Target, the putative septation protein SpoVG: MEVTDVRLRRVNTDGRMRAIASITLDHEFVVHDIRVIDGNNGLFVAMPSKRTPDGEFRDITHPINSSTRGKIQDAVLNEYHRLGDTEALEFEEAGAS

Starting binder, an antibody Fv: VH: QVQLVQSGAEVKKPGSSVKVSCKASGGRIYEYIISWVRQAPGQGLEWMGWIALQYGRKNYAQKFQGRVIITADESSNTAYMELNSLKSEDTAVYYCAKQARYYSARLDYVIFGDFQIWGQGTMVTVSS VL: DIVLTQTPLSLPVSLGDQASISCRSSQSLLDDDDDNLLHWYLQKPGQSPKLLIYKISNRASGVPDRFSGSGSGTDFTLKISRVEAEDLGVYFCSQVDDDSLVTFGAGTKLELK

Co-folded model of the target and the binder:
């Protein structure tokens, strides 16, 4: 299984969420509401979740092994950093003009 | 009905290591937050650390940093706690426990909660 | 690290008494949001601890309504309206902080006079 597309919007909040993303798997399946989280030990990726009737918060779509989680996380975080680099370059160009 | 079943009692010498297992049933350990908590004879509960495979994260109590390694094996549905450089003060019952997850609107993220399900405990005795 | 201080450490009772156990935190705990981080456990002799109250005041499944939890800020209380023999054991409070680090109180032993 391969991540074949990532669409990501960076966000700036007082909380720990830094981006919301969608991924496409094998060109055929899309997962929405994937989140980039700024944890104390670095960025990581959280899967779509909802509140259950017992008050807990559970993922509704998620990998079932660490290998697949790693593929998804790497794809999403690479795009997050690429967009950050693009924004930094655009800011520097604007400031020079 | 989620259950956590731990490995049997162990007797160890000072300076050695112990690795306690915690096998989950009724669900996939990949989806669980598993904590390790110990209790020395006649003493209170002491949290050691947790592993959360679903987030690719783990963390340890400051007291155990550098001595404890918490891992999990998805294929056997089992978590492990390894404690190195054992001392007589490490004599305790070691528990694994599954934690709840809650959403924090303030942090805009999941936080971990109460220990909902506990293993039966594993006695580790460190003596010369 | 957040320190939880339980009082009393030992609480002798007669069956049918009311009992009250205090847990104080070294820092304010946020309890009005989904960050209700204070929990209570009962450990009976020879057994693993069991969840009694989660998020300050919510009884775990199967816990009788004679148990109640309350509090806010730094001060939290577990009350038993009428102590029964099955309630004897050691009660622990615990908290989970923003980084999901956990601490426990030292415990309160509820025992017969």
């Amino acid at each position: 299984m391969e991540v074949t597309d990532v669409r990501l919007r960076r966000v700036n909040t007082d909380g720990r969420m830094r981006a919301i993303a969608s991924i496409t798997l094998d060109h055929e399946f899309v997962v929405h509401d994937i989140r980039v989280i700024d944890g104390n030990n670095g960025l990581f990726v959280a899967m779509p979740s909802k509140r259950t009737p017992d008050g807990e918060f559970r993922d509704i779509t998620h990998p079932i092994n660490s290998s697949t989680r790693g593929k998804i996380q790497d794809a999403v975080l690479n795009e997050y950093h690429r967009l950050g680099d693009t924004e930094a370059l655009e800011f520097e160009e604007a400031g020079a003009s | 009905q989620v259950q956590l079943v731990q490995s049997g009692a162990e007797v160890k010498k000072p300076g050695s290591s112990v690795k306690v297992s915690c096998k989950a049933s009724g669900g996939r350990i990949y989806e669980y937050i598993i904590s390790w908590v110990r209790q020395a004879p006649g003493q209170g509960l002491e949290w050691m650390g947790w592993i959360a495979l679903q987030y690719g994260r783990k963390n340890y109590a400051q007291k155990f940093q550098g001595r404890v390694i918490i891992t999990a094996d998805e294929s056997s549905n089992t978590a492990y706690m390894e404690l190195n450089s054992l001392k007589s003060e490490d004599t305790a019952v070691y528990y694994c426990a599954k934690q709840a997850r809650y959403y924090s609107a303030r942090l805009d993220y999941v936080i971990f909660g109460d220990f909902q399900i506990w293993g039966q405990g594993t006695m580790v005795t460190v003596s010369s | 690290d957040i320190v939880l201080t339980q009082t009393p450490l030992s609480l002798p009772v007669s069956l049918g008494d009311q009992a009250s156990i205090s847990c104080r935190s070294s820092q304010s705990l946020l309890d009005d949001d989904d960050d209700n981080l204070l929990h209570w456990y009962l450990q009976k002799p020879g057994q693993s601890p069991k969840l009694l109250i989660y998020k300050i005041s919510n009884r775990a499944s199967g816990v009788p309504d004679r148990f109640s939890g309350s509090g806010s800020g730094t001060d939290f209380t577990l009350k038993i309206s009428r102590v029964e023999a099955e309630d004897l054991g050691v009660y622990f409070c615990s908290q989970v902080d923003d980084d999901s680090l956990v601490t426990f109180g030292a415990g309160t032993k509820l025992e017969l006079k």

The site spans target strands bearing I37, F44 and the stretch around E56, F57 and D59, loops bearing R16, N40 and H62 to N65, and a helix bearing S66 and R69. Binder residues are labelled HC (heavy chain) or LC (light chain) and numbered sequentially along each chain, not by an antibody scheme. At the start, CDR-H3 reaches from target R16 to F57, CDR-H2 lies against target F44 and D59, and CDR-H1 and framework residue HC E74 meet target H62 to S66. The light chain adds polar contacts at target R16, N40 and R51. All structures and binding effects here are computed, not measured. The starting design is the current lead until a trial improves on it.

The first trial is HC Y55K, and predicted binding is far worse than that of the current lead. The tyrosine, in CDR-H2, rests against target F44, whereas the lysine variant cannot be placed reliably on the target. An aromatic ring offers a phenylalanine a broad, largely nonpolar surface. Lysine is narrow, flexible and costly to shield from water, so it is probably a poor substitute beside that ring.

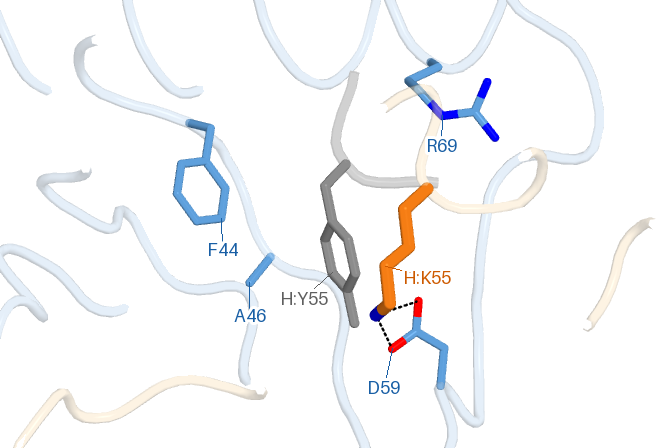
HC Y55K near target F44, A46, D59 and R69, with the old side chain in gray, the new one in orange and target residues in blue. These views use one predicted model apiece and draw its polar contacts as dashes; the text goes by what most predictions agree on, which may be fewer bonds.

With LC D99G in place, the binder is predicted to underperform the current lead. This CDR-L3 aspartate forms a salt bridge with target R16, and both hydrogen-bonds to and lies against target N40. Glycine has no side chain to do any of this, and the variant's position on the target is uncertain. The lost polar contacts are a plausible cause, although glycine may also loosen the loop.

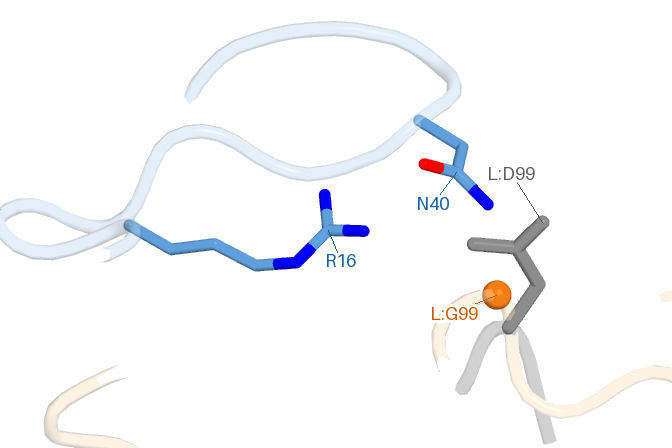
LC D99G with target R16 and N40.

Relative to the current lead, LC D99Y is predicted to bind worse. Again no dependable arrangement of the complex emerges. Tyrosine can form hydrogen bonds, but it is much larger than aspartate and has no negative charge to offer target R16. Since both removing and enlarging the side chain hurt, the likely requirement is a compact acidic group. LC D99 stays.

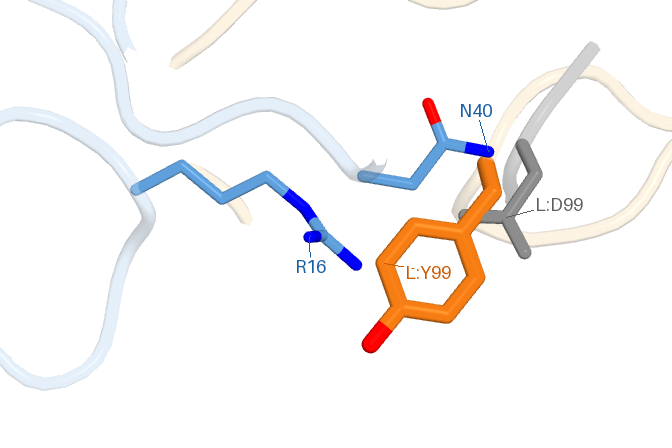
LC D99Y with target R16 and N40.

Carrying HC Q54P, the binder is improved in predicted binding over the current lead. The CDR-H2 glutamine hydrogen-bonds to target D59, while the proline only grazes target D59 and R69. The gains appear elsewhere: HC R101 forms a salt bridge with target D59, HC Y55 settles against target A46, and an unfavorable approach between the positive charges of LC K55 and target R51 disappears. Proline restricts the backbone and takes up little room, so it may steady the loop while leaving target D59 free for a charged partner. A substitution can thus give up its own hydrogen bond and still help. HC Q54P is carried forward.

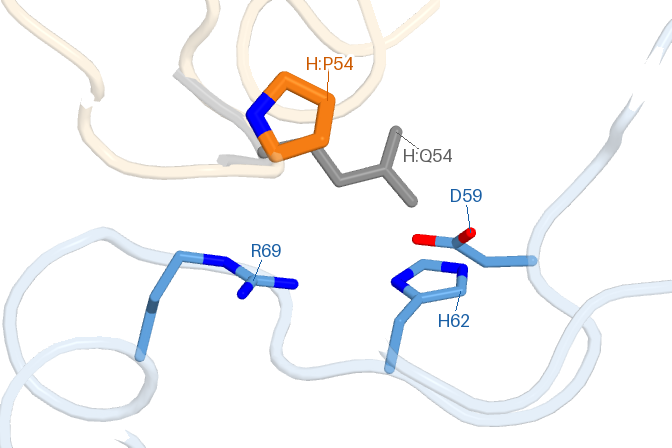
HC Q54P with target D59, H62 and R69.

For HC R101V, the prediction is much weaker binding than the current lead. In CDR-H3, this arginine makes main-chain hydrogen bonds with target E56 and F57, as well as the new salt bridge with target D59. With valine, the model finds no convincing way to seat the binder. Valine could in principle keep the main-chain bonds, but it cannot supply the charge or the reach, and its branching may alter the local backbone. The long, basic side chain appears to be an anchor.

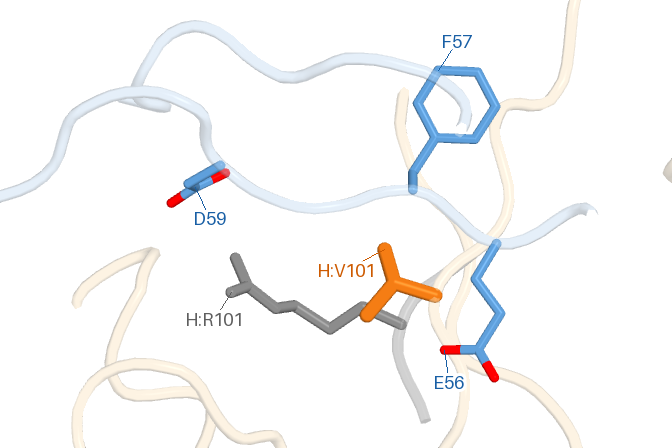
HC R101V with target E56, F57 and D59.

The HC A100G variant comes out as equivalent to the current lead in predicted binding. The CDR-H3 alanine sits against target E56, and glycine leaves only a faint contact there. Next door, HC R101 loses its main-chain hydrogen bond to target E56 and gains one to the backbone of target F57, while HC Y30 shifts from target R69 to H62. Either these changes offset one another or the methyl group contributes little. The alanine is retained.

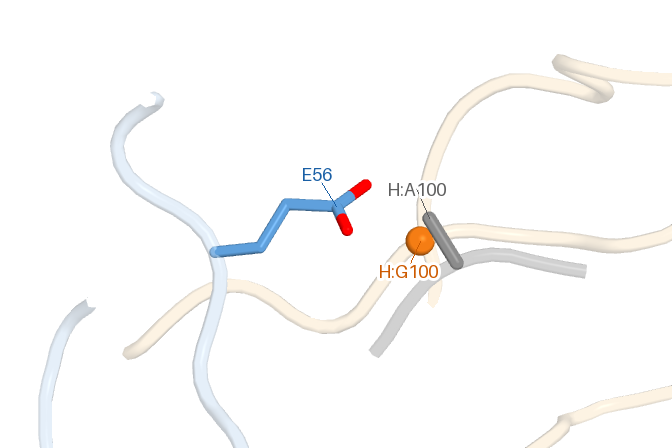
HC A100G with target E56.

After HC P54E, predicted binding is far worse than that of the current lead. The proline has only light contact with target D59 and R69, yet replacing it leaves the binding mode unresolved. Glutamate gives up the backbone restraint and brings a negative charge near target D59, where it could repel the aspartate or compete for HC R101. Nearby target R69 does not seem to compensate.

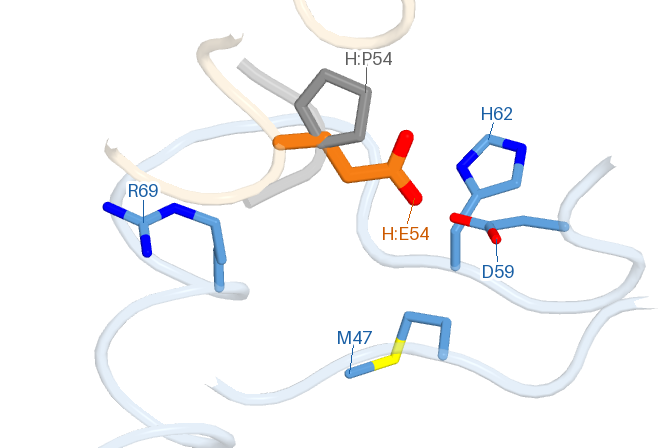
HC P54E with target M47, D59, H62 and R69.

With HC R57S in place, the binder is expected to fall far short of the current lead. This CDR-H2 arginine lies against target F44, and the serine variant has no trustworthy modelled position. Arginine is more than a charge: its long chain and flat guanidinium group can cover an aromatic ring, which serine is too short to do. Together with HC Y55K, this suggests that covering target F44 is central to the interface.

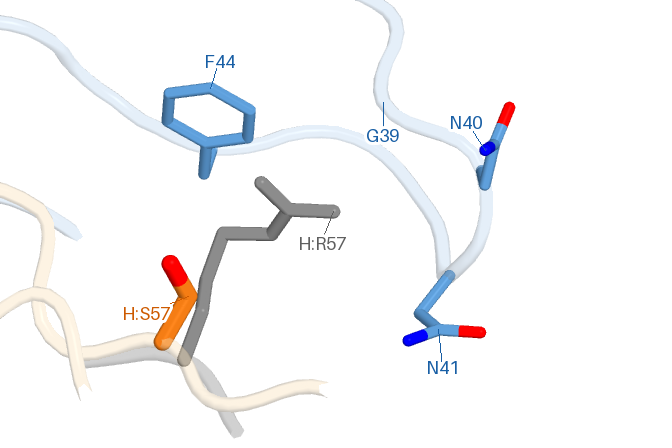
HC R57S with target G39, N40, N41 and F44.

Relative to the current lead, HC G56L is predicted to bind better. Glycine at this CDR-H2 position scarcely reaches target R69, whereas leucine fits against both S66 and R69 on the target helix. HC Y30 also rearranges, leaving target P63 and N65 for H62 and gaining a main-chain hydrogen bond to target R69, while HC R101 loses its main-chain bond to target E56. The simplest reading is that leucine fills an empty space, using the nonpolar part of the arginine side chain as a packing surface. HC G56L joins the current lead.

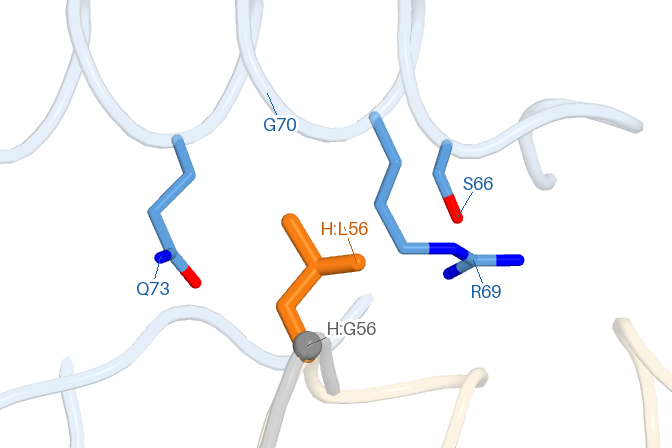
HC G56L with target S66, R69, G70 and Q73.

Carrying HC P54K, the binder is severely impaired in predicted binding compared with the current lead. By now the proline's backbone accepts a hydrogen bond from target R69, and with lysine no reliable complex is obtained. A positive charge might seem a good match for target D59, but it would also sit near target R69. Both charges fare badly here, and neutral glutamine also ranks below proline, so the compact, rigid ring is the likeliest advantage.

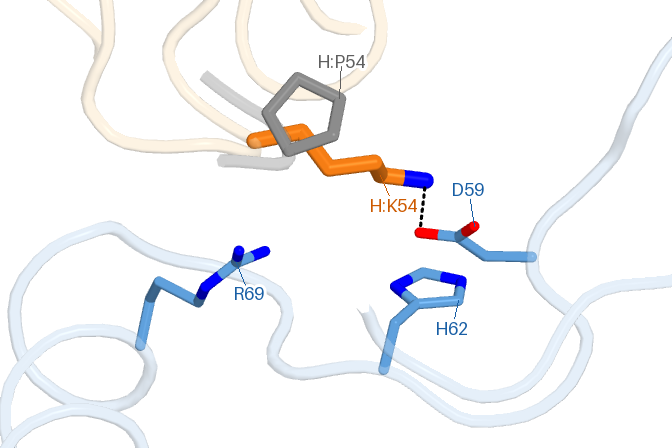
HC P54K with target D59, H62 and R69.

For HC V110P, the prediction is much stronger binding than the current lead. The CDR-H3 valine contacts target F57, while the proline instead nestles against target I37 and F44. Around it, HC Y103 gains a hydrogen bond to target R35, HC Y109 extends onto target G39, and HC R101 recovers its main-chain bond to target E56. HC E31 loses contact with target H62. The nonpolar ring suits the isoleucine and phenylalanine, and the spread of new contacts suggests that it also holds this long loop in a better-fitting shape. HC V110P is carried forward.

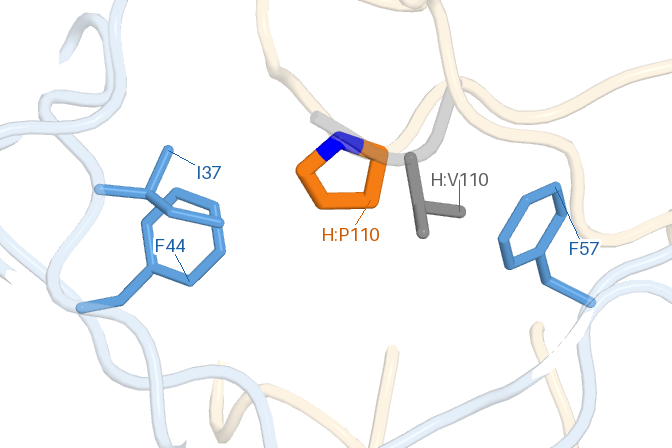
HC V110P with target I37, F44 and F57.

The HC Y109W variant comes out as a weaker predicted binder than the current lead. The CDR-H3 tyrosine lies across target R16, I37, G39 and F44, but tryptophan keeps only the contact with target R16. The larger ring apparently cannot occupy the same space and so abandons the hydrophobic patch. Even an exchange between aromatic residues can be costly where the fit is close, and the tyrosine stays.

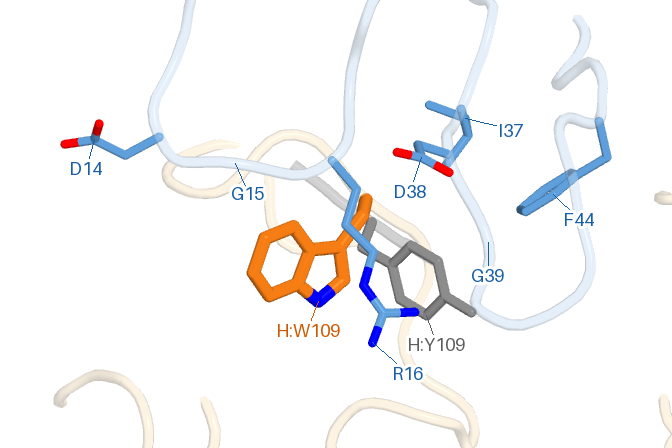
HC Y109W with target R16, I37, G39, F44 and their neighbors.

After HC Q116H, predicted binding is on par with that of the current lead. The glutamine, near the end of CDR-H3, hydrogen-bonds to target E56, which histidine only brushes. HC K98 picks up a salt bridge with that glutamate, while LC D99 loses its bridge to target R16. These changes may balance, and they caution against attributing the value of LC D99 to its salt bridge alone. The glutamine is kept.

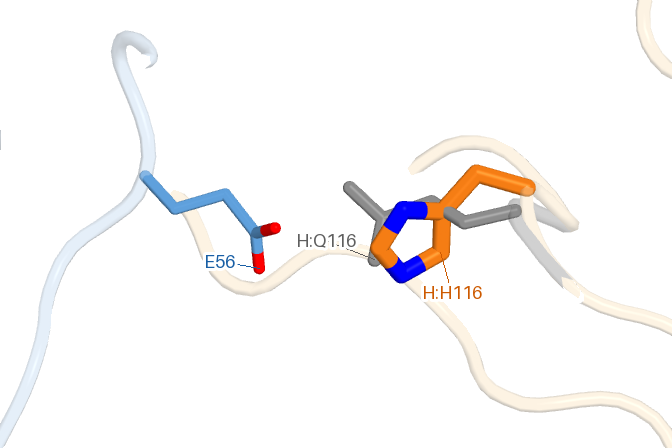
HC Q116H with target E56.

With HC R106K in place, the binder is predicted to match the current lead. Both side chains at this CDR-H3 position make only marginal contact with target G15. A substitution that preserves charge at the edge of the interface has little to disturb, and it is not adopted.

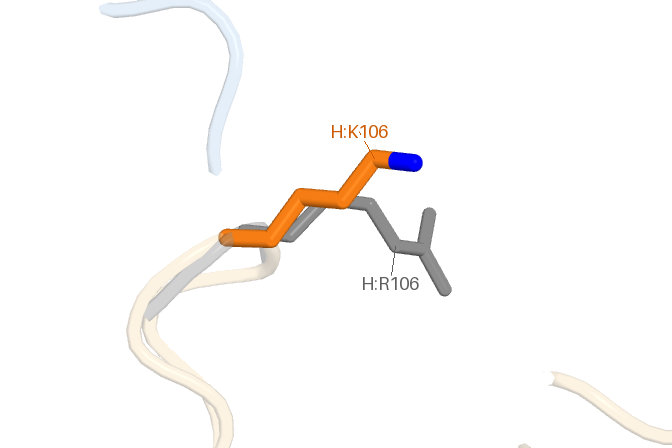
HC R106K, with no target residue close enough to be drawn.

Relative to the current lead, HC L56F is expected to bind worse. Phenylalanine keeps the leucine's contacts with target S66 and R69 and extends to target G70 and Q73, so the contacts alone do not explain the decline. The rigid ring may crowd the helix or strain CDR-H2. Leucine is favored over both glycine and phenylalanine, which points to a preference for intermediate size.

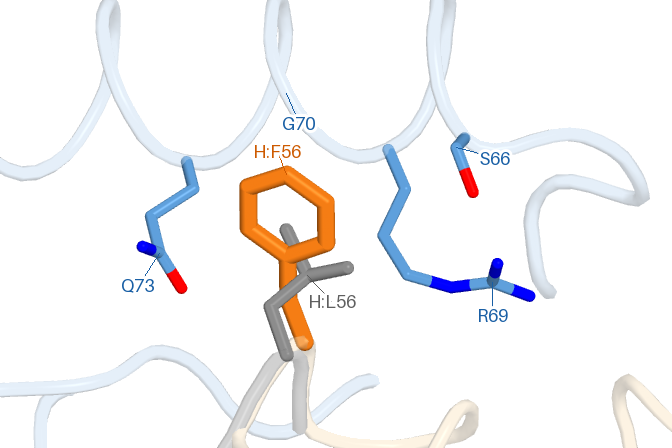
HC L56F with target S66, R69, G70 and Q73.

The best design overall is HC Q54P+G56L+V110P. It is predicted to bind far better than the starting design, and its interface is modelled with confidence.

Final sequence: VH: QVQLVQSGAEVKKPGSSVKVSCKASGGRIYEYIISWVRQAPGQGLEWMGWIALPYLRKNYAQKFQGRVIITADESSNTAYMELNSLKSEDTAVYYCAKQARYYSARLDYPIFGDFQIWGQGTMVTVSS VL: DIVLTQTPLSLPVSLGDQASISCRSSQSLLDDDDDNLLHWYLQKPGQSPKLLIYKISNRASGVPDRFSGSGSGTDFTLKISRVEAEDLGVYFCSQVDDDSLVTFGAGTKLELK

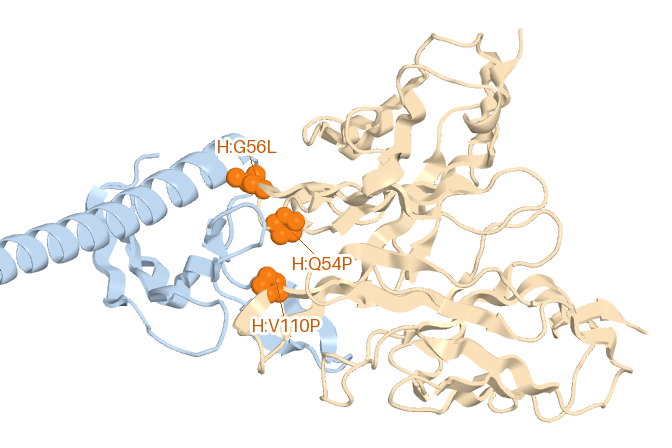
The whole final complex, with the target in pale blue, the binder in pale orange and the side chains that differ from the start as orange spheres.

For this target, the predictions favor close coverage of the hydrophobic patch at I37 and F44: tyrosines at HC 55 and HC 109, a long arginine at HC 57 and proline at HC 110. They also favor complementary polar partners around that patch, with arginine at HC 101 facing target D59 and aspartate at LC 99 facing target R16 and N40. Beside the target helix, the preferred pair is a rigid proline at HC 54 and a medium-sized leucine at HC 56. HC 100, HC 106 and HC 116 tolerate the modest substitutions tried, without predicted gain. The changes to avoid are a charge of either sign at HC 54, lysine at HC 55, shortening the arginines at HC 57 or HC 101, removing the acid at LC 99, and oversized rings at HC 56 or HC 109.